# Side-chain requirements of a minibinder against a DUF3168 protein

The target was a DUF3168 domain-containing protein from Oscillospiraceae. Its binding site consisted mainly of strands and neighbouring loops, with a small contribution from a helix.

Target sequence: MTTSIVNRIDEWITRVKGYGAVRAFEFIPGYPAHKTPSPVTKYTVAVTEREEKTNTFFIGNQTAEGCAGRLHEIELCLRVYAPEGSSGSALLRASTLLMDALEKQDDENAIDVLILSGIGYDTAARVEYRDVTARLSMIEEAAA

Starting sequence of the 76-residue minibinder: SMSKEEKKKYVLEKLKQLLEVAKREGKPQRLIDILEDLIKILEELNVDEFIEAVKKEKYSKNEEILVKLVIEELQQ

Backbone model:
Amino acid sequence: MTTSIVNRIDEWITRVKGYGAVRAFEFIPGYPAHKTPSPVTKYTVAVTEREEKTNTFFIGNQTAEGCAGRLHEIELCLRVYAPEGSSGSALLRASTLLMDALEKQDDENAIDVLILSGIGYDTAARVEYRDVTARLSMIEEAAA
Amino acid sequence: SMSKEEKKKYVLEKLKQLLEVAKREGKPQRLIDILEDLIKILEELNVDEFIEAVKKEKYSKNEEILVKLVIEELQQ
Repeated sequence: MTTSIVNRIDEWITRVKGYGAVRAFEFIPGYPAHKTPSPVTKYTVAVTEREEKTNTFFIGNQTAEGCAGRLHEIELCLRVYAPEGSSGSALLRASTLLMDALEKQDDENAIDVLILSGIGYDTAARVEYRDVTARLSMIEEAAA
Repeated sequence: SMSKEEKKKYVLEKLKQLLEVAKREGKPQRLIDILEDLIKILEELNVDEFIEAVKKEKYSKNEEILVKLVIEELQQ
């Protein structure tokens, strides 16, 4: 992932953090569960990158300096942890609010699909979670 | 060093190749739609008319970048 793409994703996540009910959520790096706050007192979102695929493409004659683009296909996982004592319906609602914020703040129209997982349980942190997977497509100009 | 007509021909061929790859690889419909749109407009208009037409359209960031690359190639 290039610096330009990282910055575009960071800006998008920053906008998401400031949108609607998601403003009350805590965002943390997606690292091992033993670093997750315990107890979890707020809806907490851990953001990780799962994979990236890139393809360079050319417009025009390949034997000359032609204009080139790079297509990035990126998969992000946003894991939503419920505070202790939350209902399953509250976690679903929180996850849905995050999905809405992701879409509403997608100024680049980069989201190809959002996928919401079923309920999981993090045994180390003793909390329920749901994963929101975002598959993105982002184009950038290729450097010569 | 290419004429405008030669540039149009090569850009059209490349866009059609990109469209074919996009369809084959199952790329998002939005990418397929913009490629088809650009091909249609460039087939119907000369280079100067194409550039004027696409500058009046509102595009998403990804579409704008693709359109920018096409315009730059046509103008070189």

The site combined hydrophobic target residues (F57, I59, L71, I139) with polar ones (R8, E73, E108, N109, D112, E141). All structures were computed, and every outcome came from comparing predicted interfaces rather than from measurement. Each mutant was made from the best design so far, termed the baseline, and judged against it.

## Contacts around the target's polar residues

The first replacement, K27→N, altered a binder loop lysine that formed a salt bridge with target E73, rested against L71 and lay near the like-charged K53. Predicted affinity after this change was greatly reduced. The mutant could not be placed reliably on the target, so its contacts were unknown. Asparagine may have been too short to reach the lysine's partners.

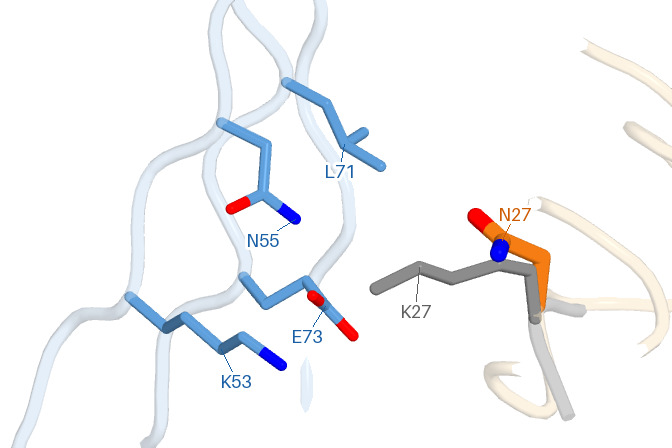
K27→N laid onto the earlier design's pose near target K53, L71 and E73, with the old side chain gray, the new one orange and target residues blue. Each close-up shows one of several predicted models, with close polar atoms joined by dashes; the text follows the consensus of the predictions, so the two can differ.

In binder helix 4, K61→L replaced a lysine that touched target E108 and sat close to the positive R8. With leucine in place, modelled affinity was maintained, and the baseline stood. Leucine lay against both target residues, while binder Y10 gained a hydrogen bond to the backbone of target N61. Any repulsion from R8 had probably cost little.

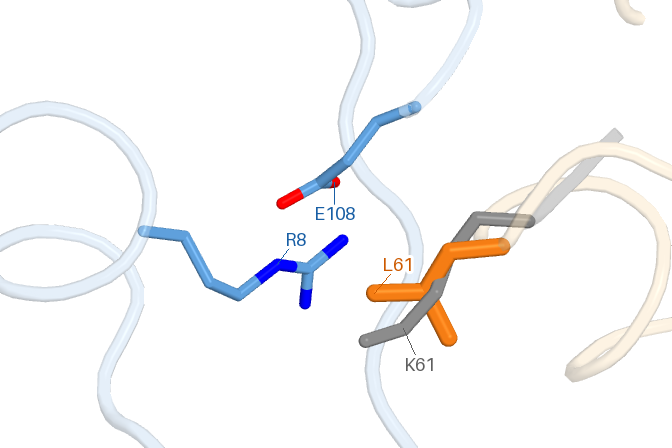
K61→L beside target R8 and E108.

The next mutant combined R30→E with E73→H. Binder R30, in helix 2, had hydrogen-bonded to the backbone of target N109 and I111 and paired with D112; binder E73, in helix 4, had touched target I59 and G60. The binder bearing both was predicted to underperform the baseline. E30 made only a hydrogen bond to target N109, whereas H73 added contact with target C67 and a bond to the I59 backbone. Binder L69 lost target F57. Placing a carboxylate near target D112 was a plausible cause, although neither replacement was tested alone.

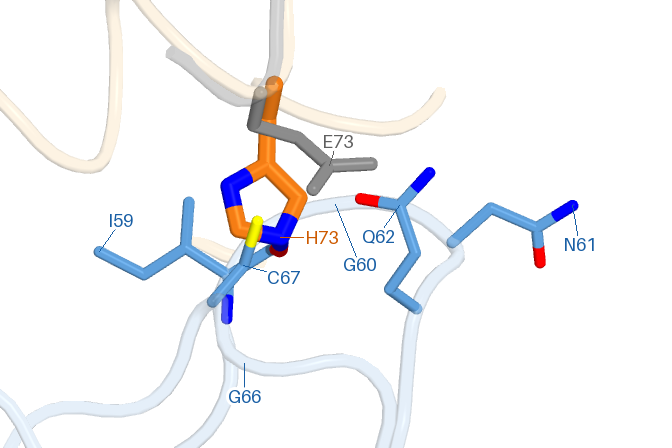
Binder E73→H beside target I59, G60 and C67.

P28→A and R30→K changed the same arginine together with a loop proline that lay against target D112. Predicted affinity was essentially unchanged, and the pair was not retained. A28 only grazed target D112 and S137, while K30 hydrogen-bonded to target N109 without a salt bridge, suggesting that pairing with D112 was dispensable.

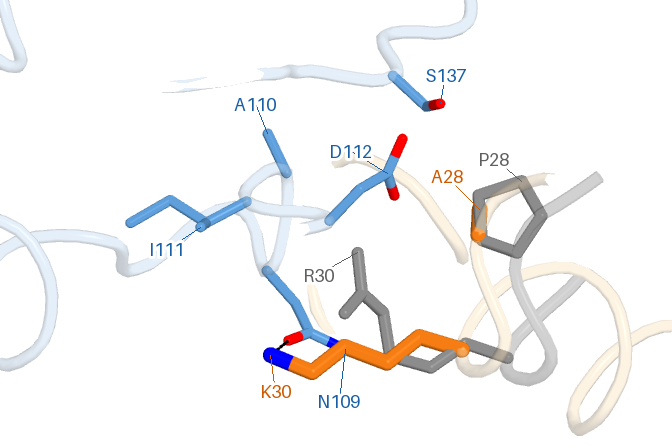
R30→K and P28→A near target N109, D112 and S137.

N62→A and I65→D both fell in binder helix 4. N62 had hydrogen-bonded to target R8 and the backbone of S137 and I139, and had touched M138; I65 had covered target I139 and E140. Once these were introduced, computed affinity worsened sharply. No dependable complex emerged. Alanine cannot form side-chain hydrogen bonds, and aspartate would put a negative charge beside hydrophobic and acidic residues, so either could have been responsible.

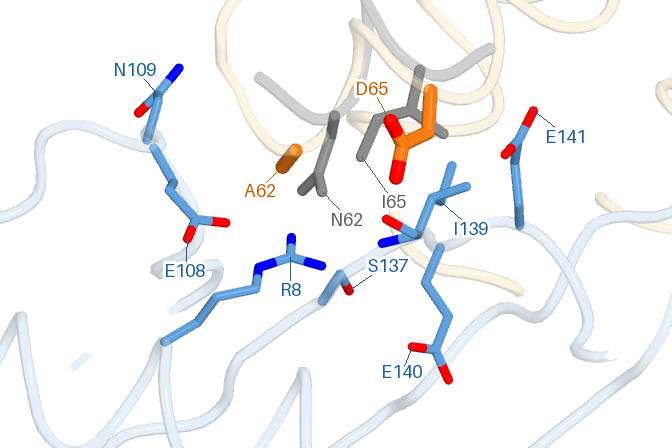
N62→A and I65→D near target R8, S137, I139 and E140.

## The hydrophobic strand surface and its edges

R30→T was paired with V70→Y, altering the arginine that engaged target N109, I111 and D112 and a helix 4 valine that touched target I59. This mutant was predicted to bind less well than the baseline. T30 hydrogen-bonded only to target D112, Y70 remained on target I59, and packing around target F57 was rearranged. The shorter reach of threonine or the bulk of tyrosine may have shifted the binder.

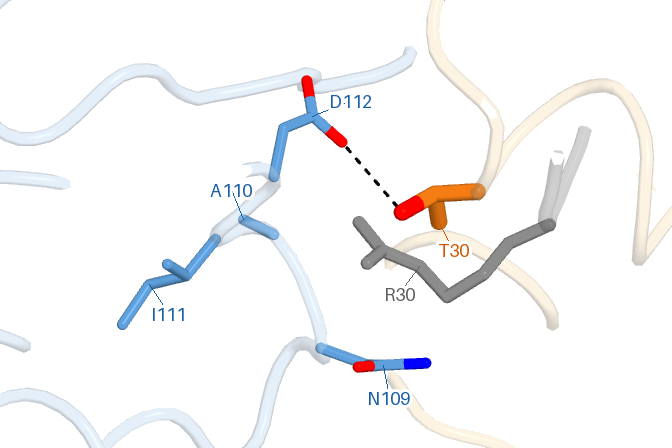
R30→T near target N109, I111 and D112.

In binder helix 2, L31→Y replaced a leucine that only brushed target L71 and I139. Predicted affinity improved, and this mutant became the baseline. Tyrosine packed against both residues, probably filling space that leucine had left open. Binder P28 also reached target E73, and the gain came despite loss of the salt bridge between binder R30 and target D112.

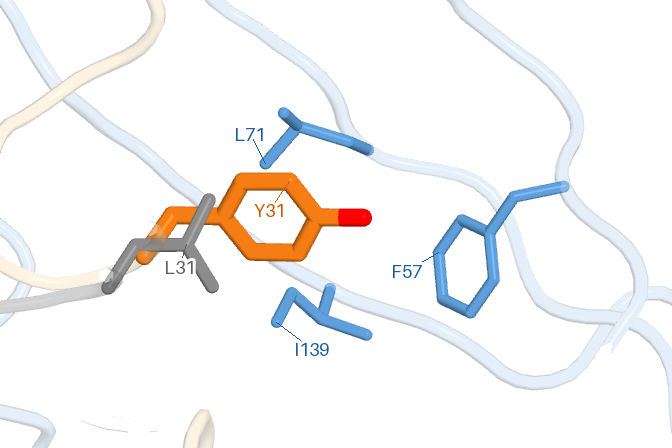
L31→Y among target F57, L71 and I139.

E72→K and E73→K reversed adjacent charges on binder helix 4, where the first glutamate lay near target E141 and the second touched target I59, G60 and C67. With both reversals made, modelled affinity held level, and neither was kept. K72 formed a salt bridge with target E141, but K73 lost target G60 and binder K14 lost target I59. These changes may have offset one another.

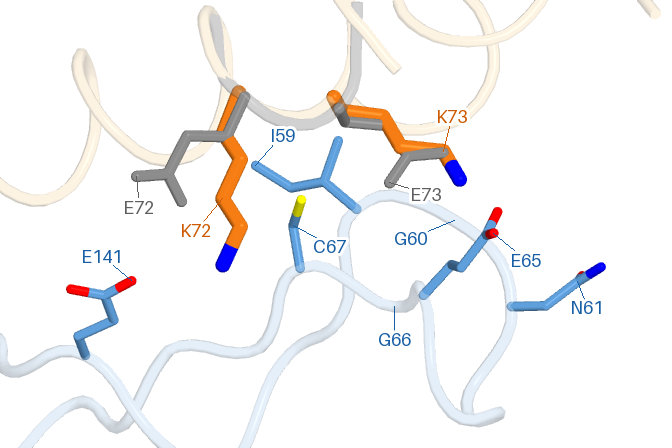
Binder E73→K and E72→K near target I59, C67 and E141.

L18→N put a polar side chain in binder helix 1, where leucine had rested on target F57. The binder bearing it fell below the baseline in predicted affinity. Asparagine hydrogen-bonded to the backbone of target F58, which apparently did not compensate for the lost hydrophobic contact with the aromatic ring.

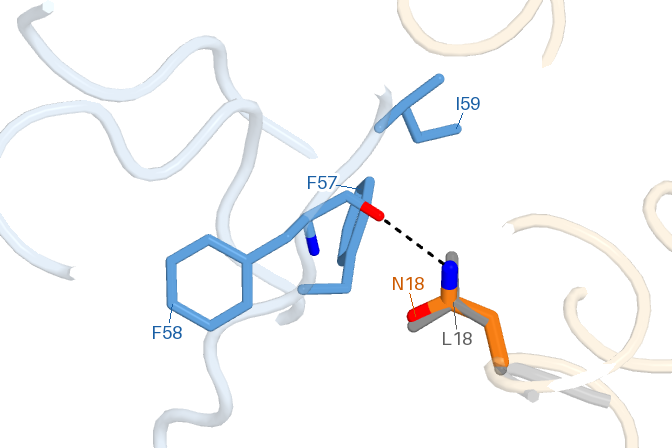
L18→N beside target F57, F58 and I59.

L69→I changed the branching of a helix 4 residue that contacted target F57, C67 and A68. Expected affinity after this replacement was reduced. Isoleucine touched target C67 and E141 but neither F57 nor A68. Since hydrophobicity scarcely changed, a poorer fit in this setting was the likely explanation.

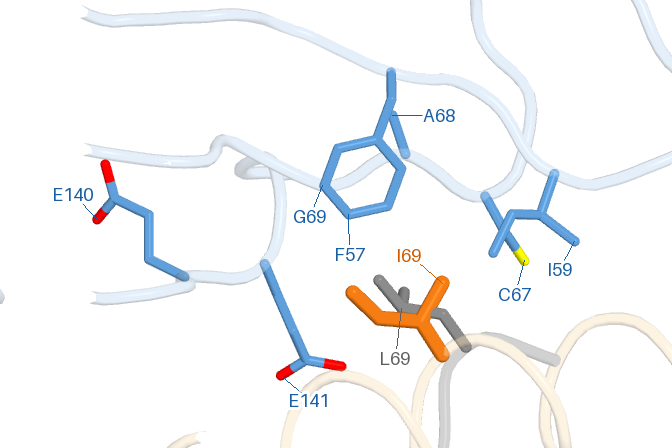
L69→I near target F57, C67, A68 and E141.

L18→F and N62→W enlarged both the leucine on target F57 and the asparagine bonded to target R8, S137 and I139. With these aromatic residues installed, predicted affinity worsened greatly. The binding arrangement was too uncertain to interpret. Tryptophan may not have fitted the asparagine's polar niche, although a contribution from phenylalanine could not be excluded.

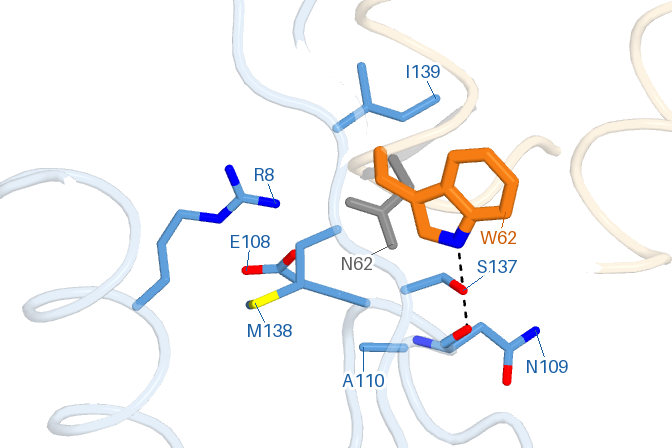
N62→W near target R8, S137, M138 and I139.

L18→N and L69→I were then combined, replacing leucines that both touched target F57. The double mutant was predicted to underperform the baseline. N18 again bonded to the backbone of target F58, and I69 touched only target E141. As in the single mutants, withdrawal from F57 probably contributed.

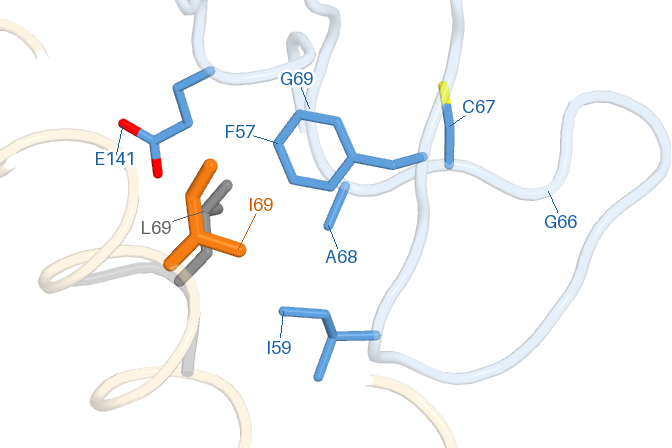
L69→I in the double mutant, near target F57, C67 and E141.

## The binder's loops and neighbouring helices

S3→T altered a loop residue near the binder's amino terminus that had no persistent target contact. Predicted affinity was about the same, and serine was retained. Threonine likewise made no lasting contact, consistent with a position outside the interface.

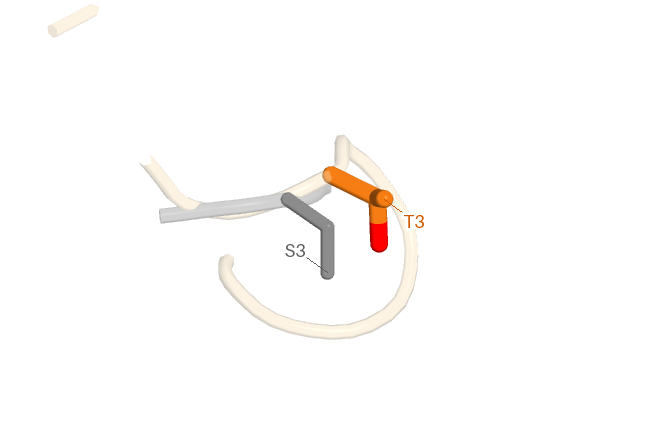
S3→T, with no target residue near enough to be shown.

N62→H and L69→R changed the asparagine bonded to target R8, S137 and I139 and the leucine on target F57, C67 and A68. Following these replacements, computed affinity fell steeply, and no trustworthy placement was obtained. Histidine may have disrupted the hydrogen-bond geometry, or arginine may have been poorly accommodated on a hydrophobic patch.

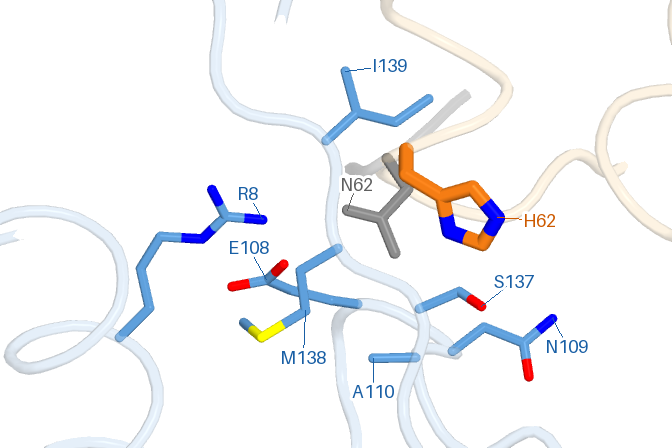
N62→H near target R8, S137, M138 and I139.

K27→Q and P28→A were neighbours in a binder loop. In this baseline, the lysine bonded to target N55 and paired with target E73, while the proline touched target E73, D112 and S137. The mutant was predicted to perform like the baseline and was not adopted. Q27 lay against target L71, and the A28 backbone hydrogen-bonded to target E73. The salt bridge therefore seemed replaceable; glutamine's greater length or the new backbone bond might explain the contrast with K27→N.

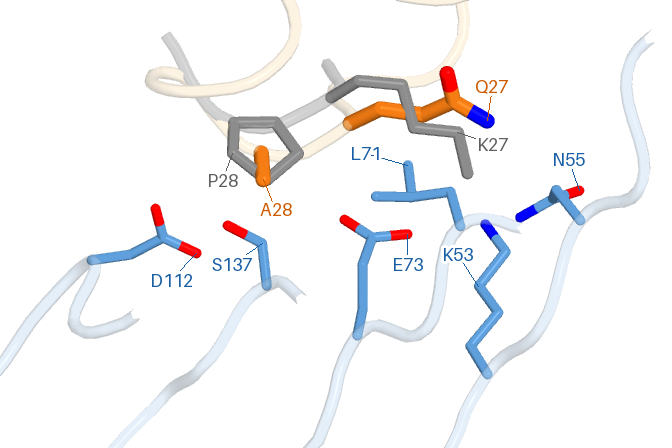
P28→A and K27→Q near target N55, L71, E73 and D112.

## Helices 2 and 4 at the target's N109 loop and strands

R30→E and Y31→H replaced the arginine bonded to target N109 and I111 and the tyrosine on target L71 and I139. Modelled affinity after this pair was reduced. E30 made only glancing contact around target E108 and N109, while H31 touched target F57 and L71 but not I139. Charge repulsion and the smaller ring were both plausible causes.

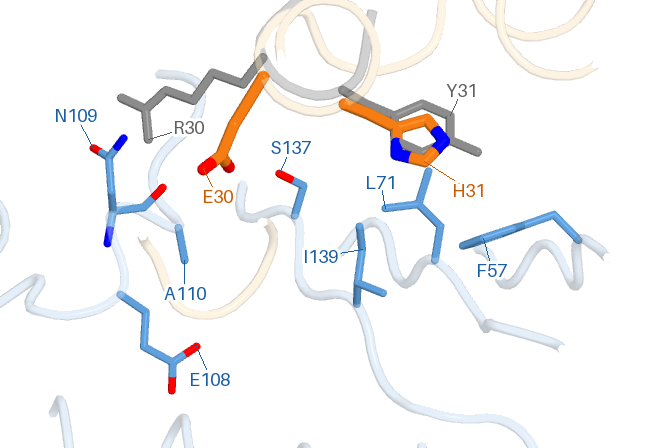
R30→E and Y31→H near target F57, L71, N109 and I139.

S60→D and E72→D altered a loop serine touching target E108 and the helix 4 glutamate near target E141. With both aspartates present, predicted affinity improved, and the pair joined Y31 in the baseline. D60 hydrogen-bonded to target N109, and D72 lay clear of target E141, just skimming C67. Binder R30 also gained a bond to the backbone of target A110 and regained its salt bridge with D112. Closer engagement of this target loop, reduced repulsion, or both could have accounted for the gain.

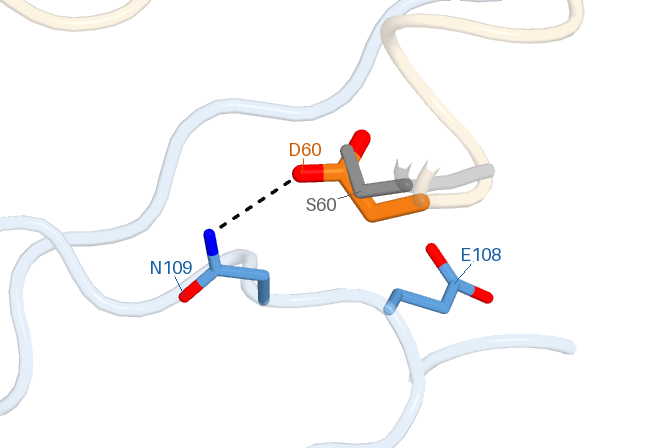
S60→D beside target E108 and N109.

R30→K and L69→I were made on this background, in which the arginine engaged target N109 through D112 and the leucine touched target F57 and A68. The binder bearing them was predicted to outperform the baseline, and both were kept. K30 preserved hydrogen bonds to target N109 and I111 without the salt bridge. I69 contacted target F57, I59, C67, A68 and E141, and binder V11 reached target I59. Unlike in the earlier L69→I mutants, isoleucine kept F57, suggesting that its fit depended on the surrounding sequence. Neither replacement could be credited alone.

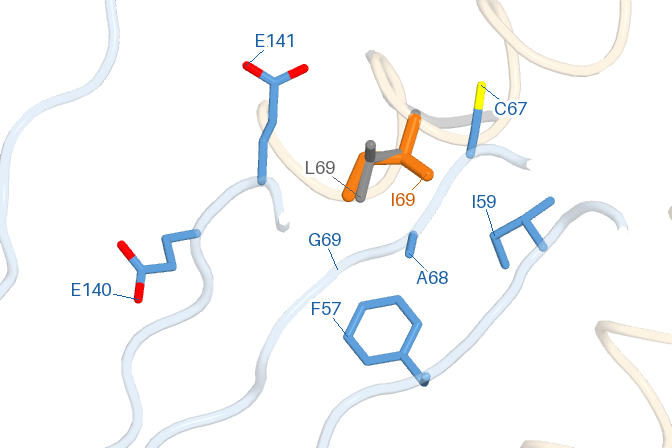
L69→I among target F57, I59, C67, A68 and E141.

## The interface as a whole

This last mutant was the best design overall. It carried R30→K, L31→Y, S60→D, L69→I and E72→D, had a confidently modelled interface, and was predicted to bind far better than the starting design.

Final sequence: SMSKEEKKKYVLEKLKQLLEVAKREGKPQKYIDILEDLIKILEELNVDEFIEAVKKEKYDKNEEILVKIVIDELQQ

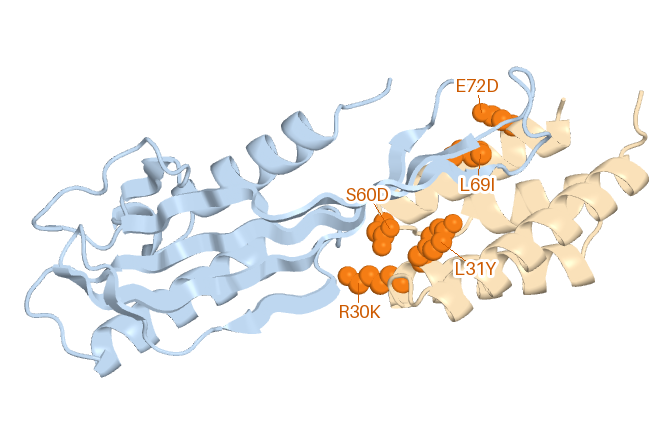
The final complex, with the target pale blue, the binder pale orange and side chains that differ from the start shown as orange spheres.

The predictions favored a binder that covered the target's hydrophobic strands and hydrogen-bonded along their margin. Tyrosine at binder position 31, against target L71 and I139, was the only improvement traced to a single replacement. Target F57 was best served by leucine at binder position 18 and by an aliphatic residue at 69 that stayed in contact with the ring.

Among the binder's polar positions, the predictions favored a long, positive side chain at 30, reaching target N109 and I111, and aspartates at 60 and 72 taken together. They also supported keeping asparagine at 62 for its bonds to target R8 and the strand backbone: every mutant lacking it fared far worse, although each carried a second replacement. Binder position 27 accepted lysine, or glutamine alongside A28. The choices to avoid were asparagine at binder positions 18 and 27 and, on the less certain evidence of paired replacements, acidic or short residues at 30, histidine at 31, any departure from N62, and charged residues at 65 or 69.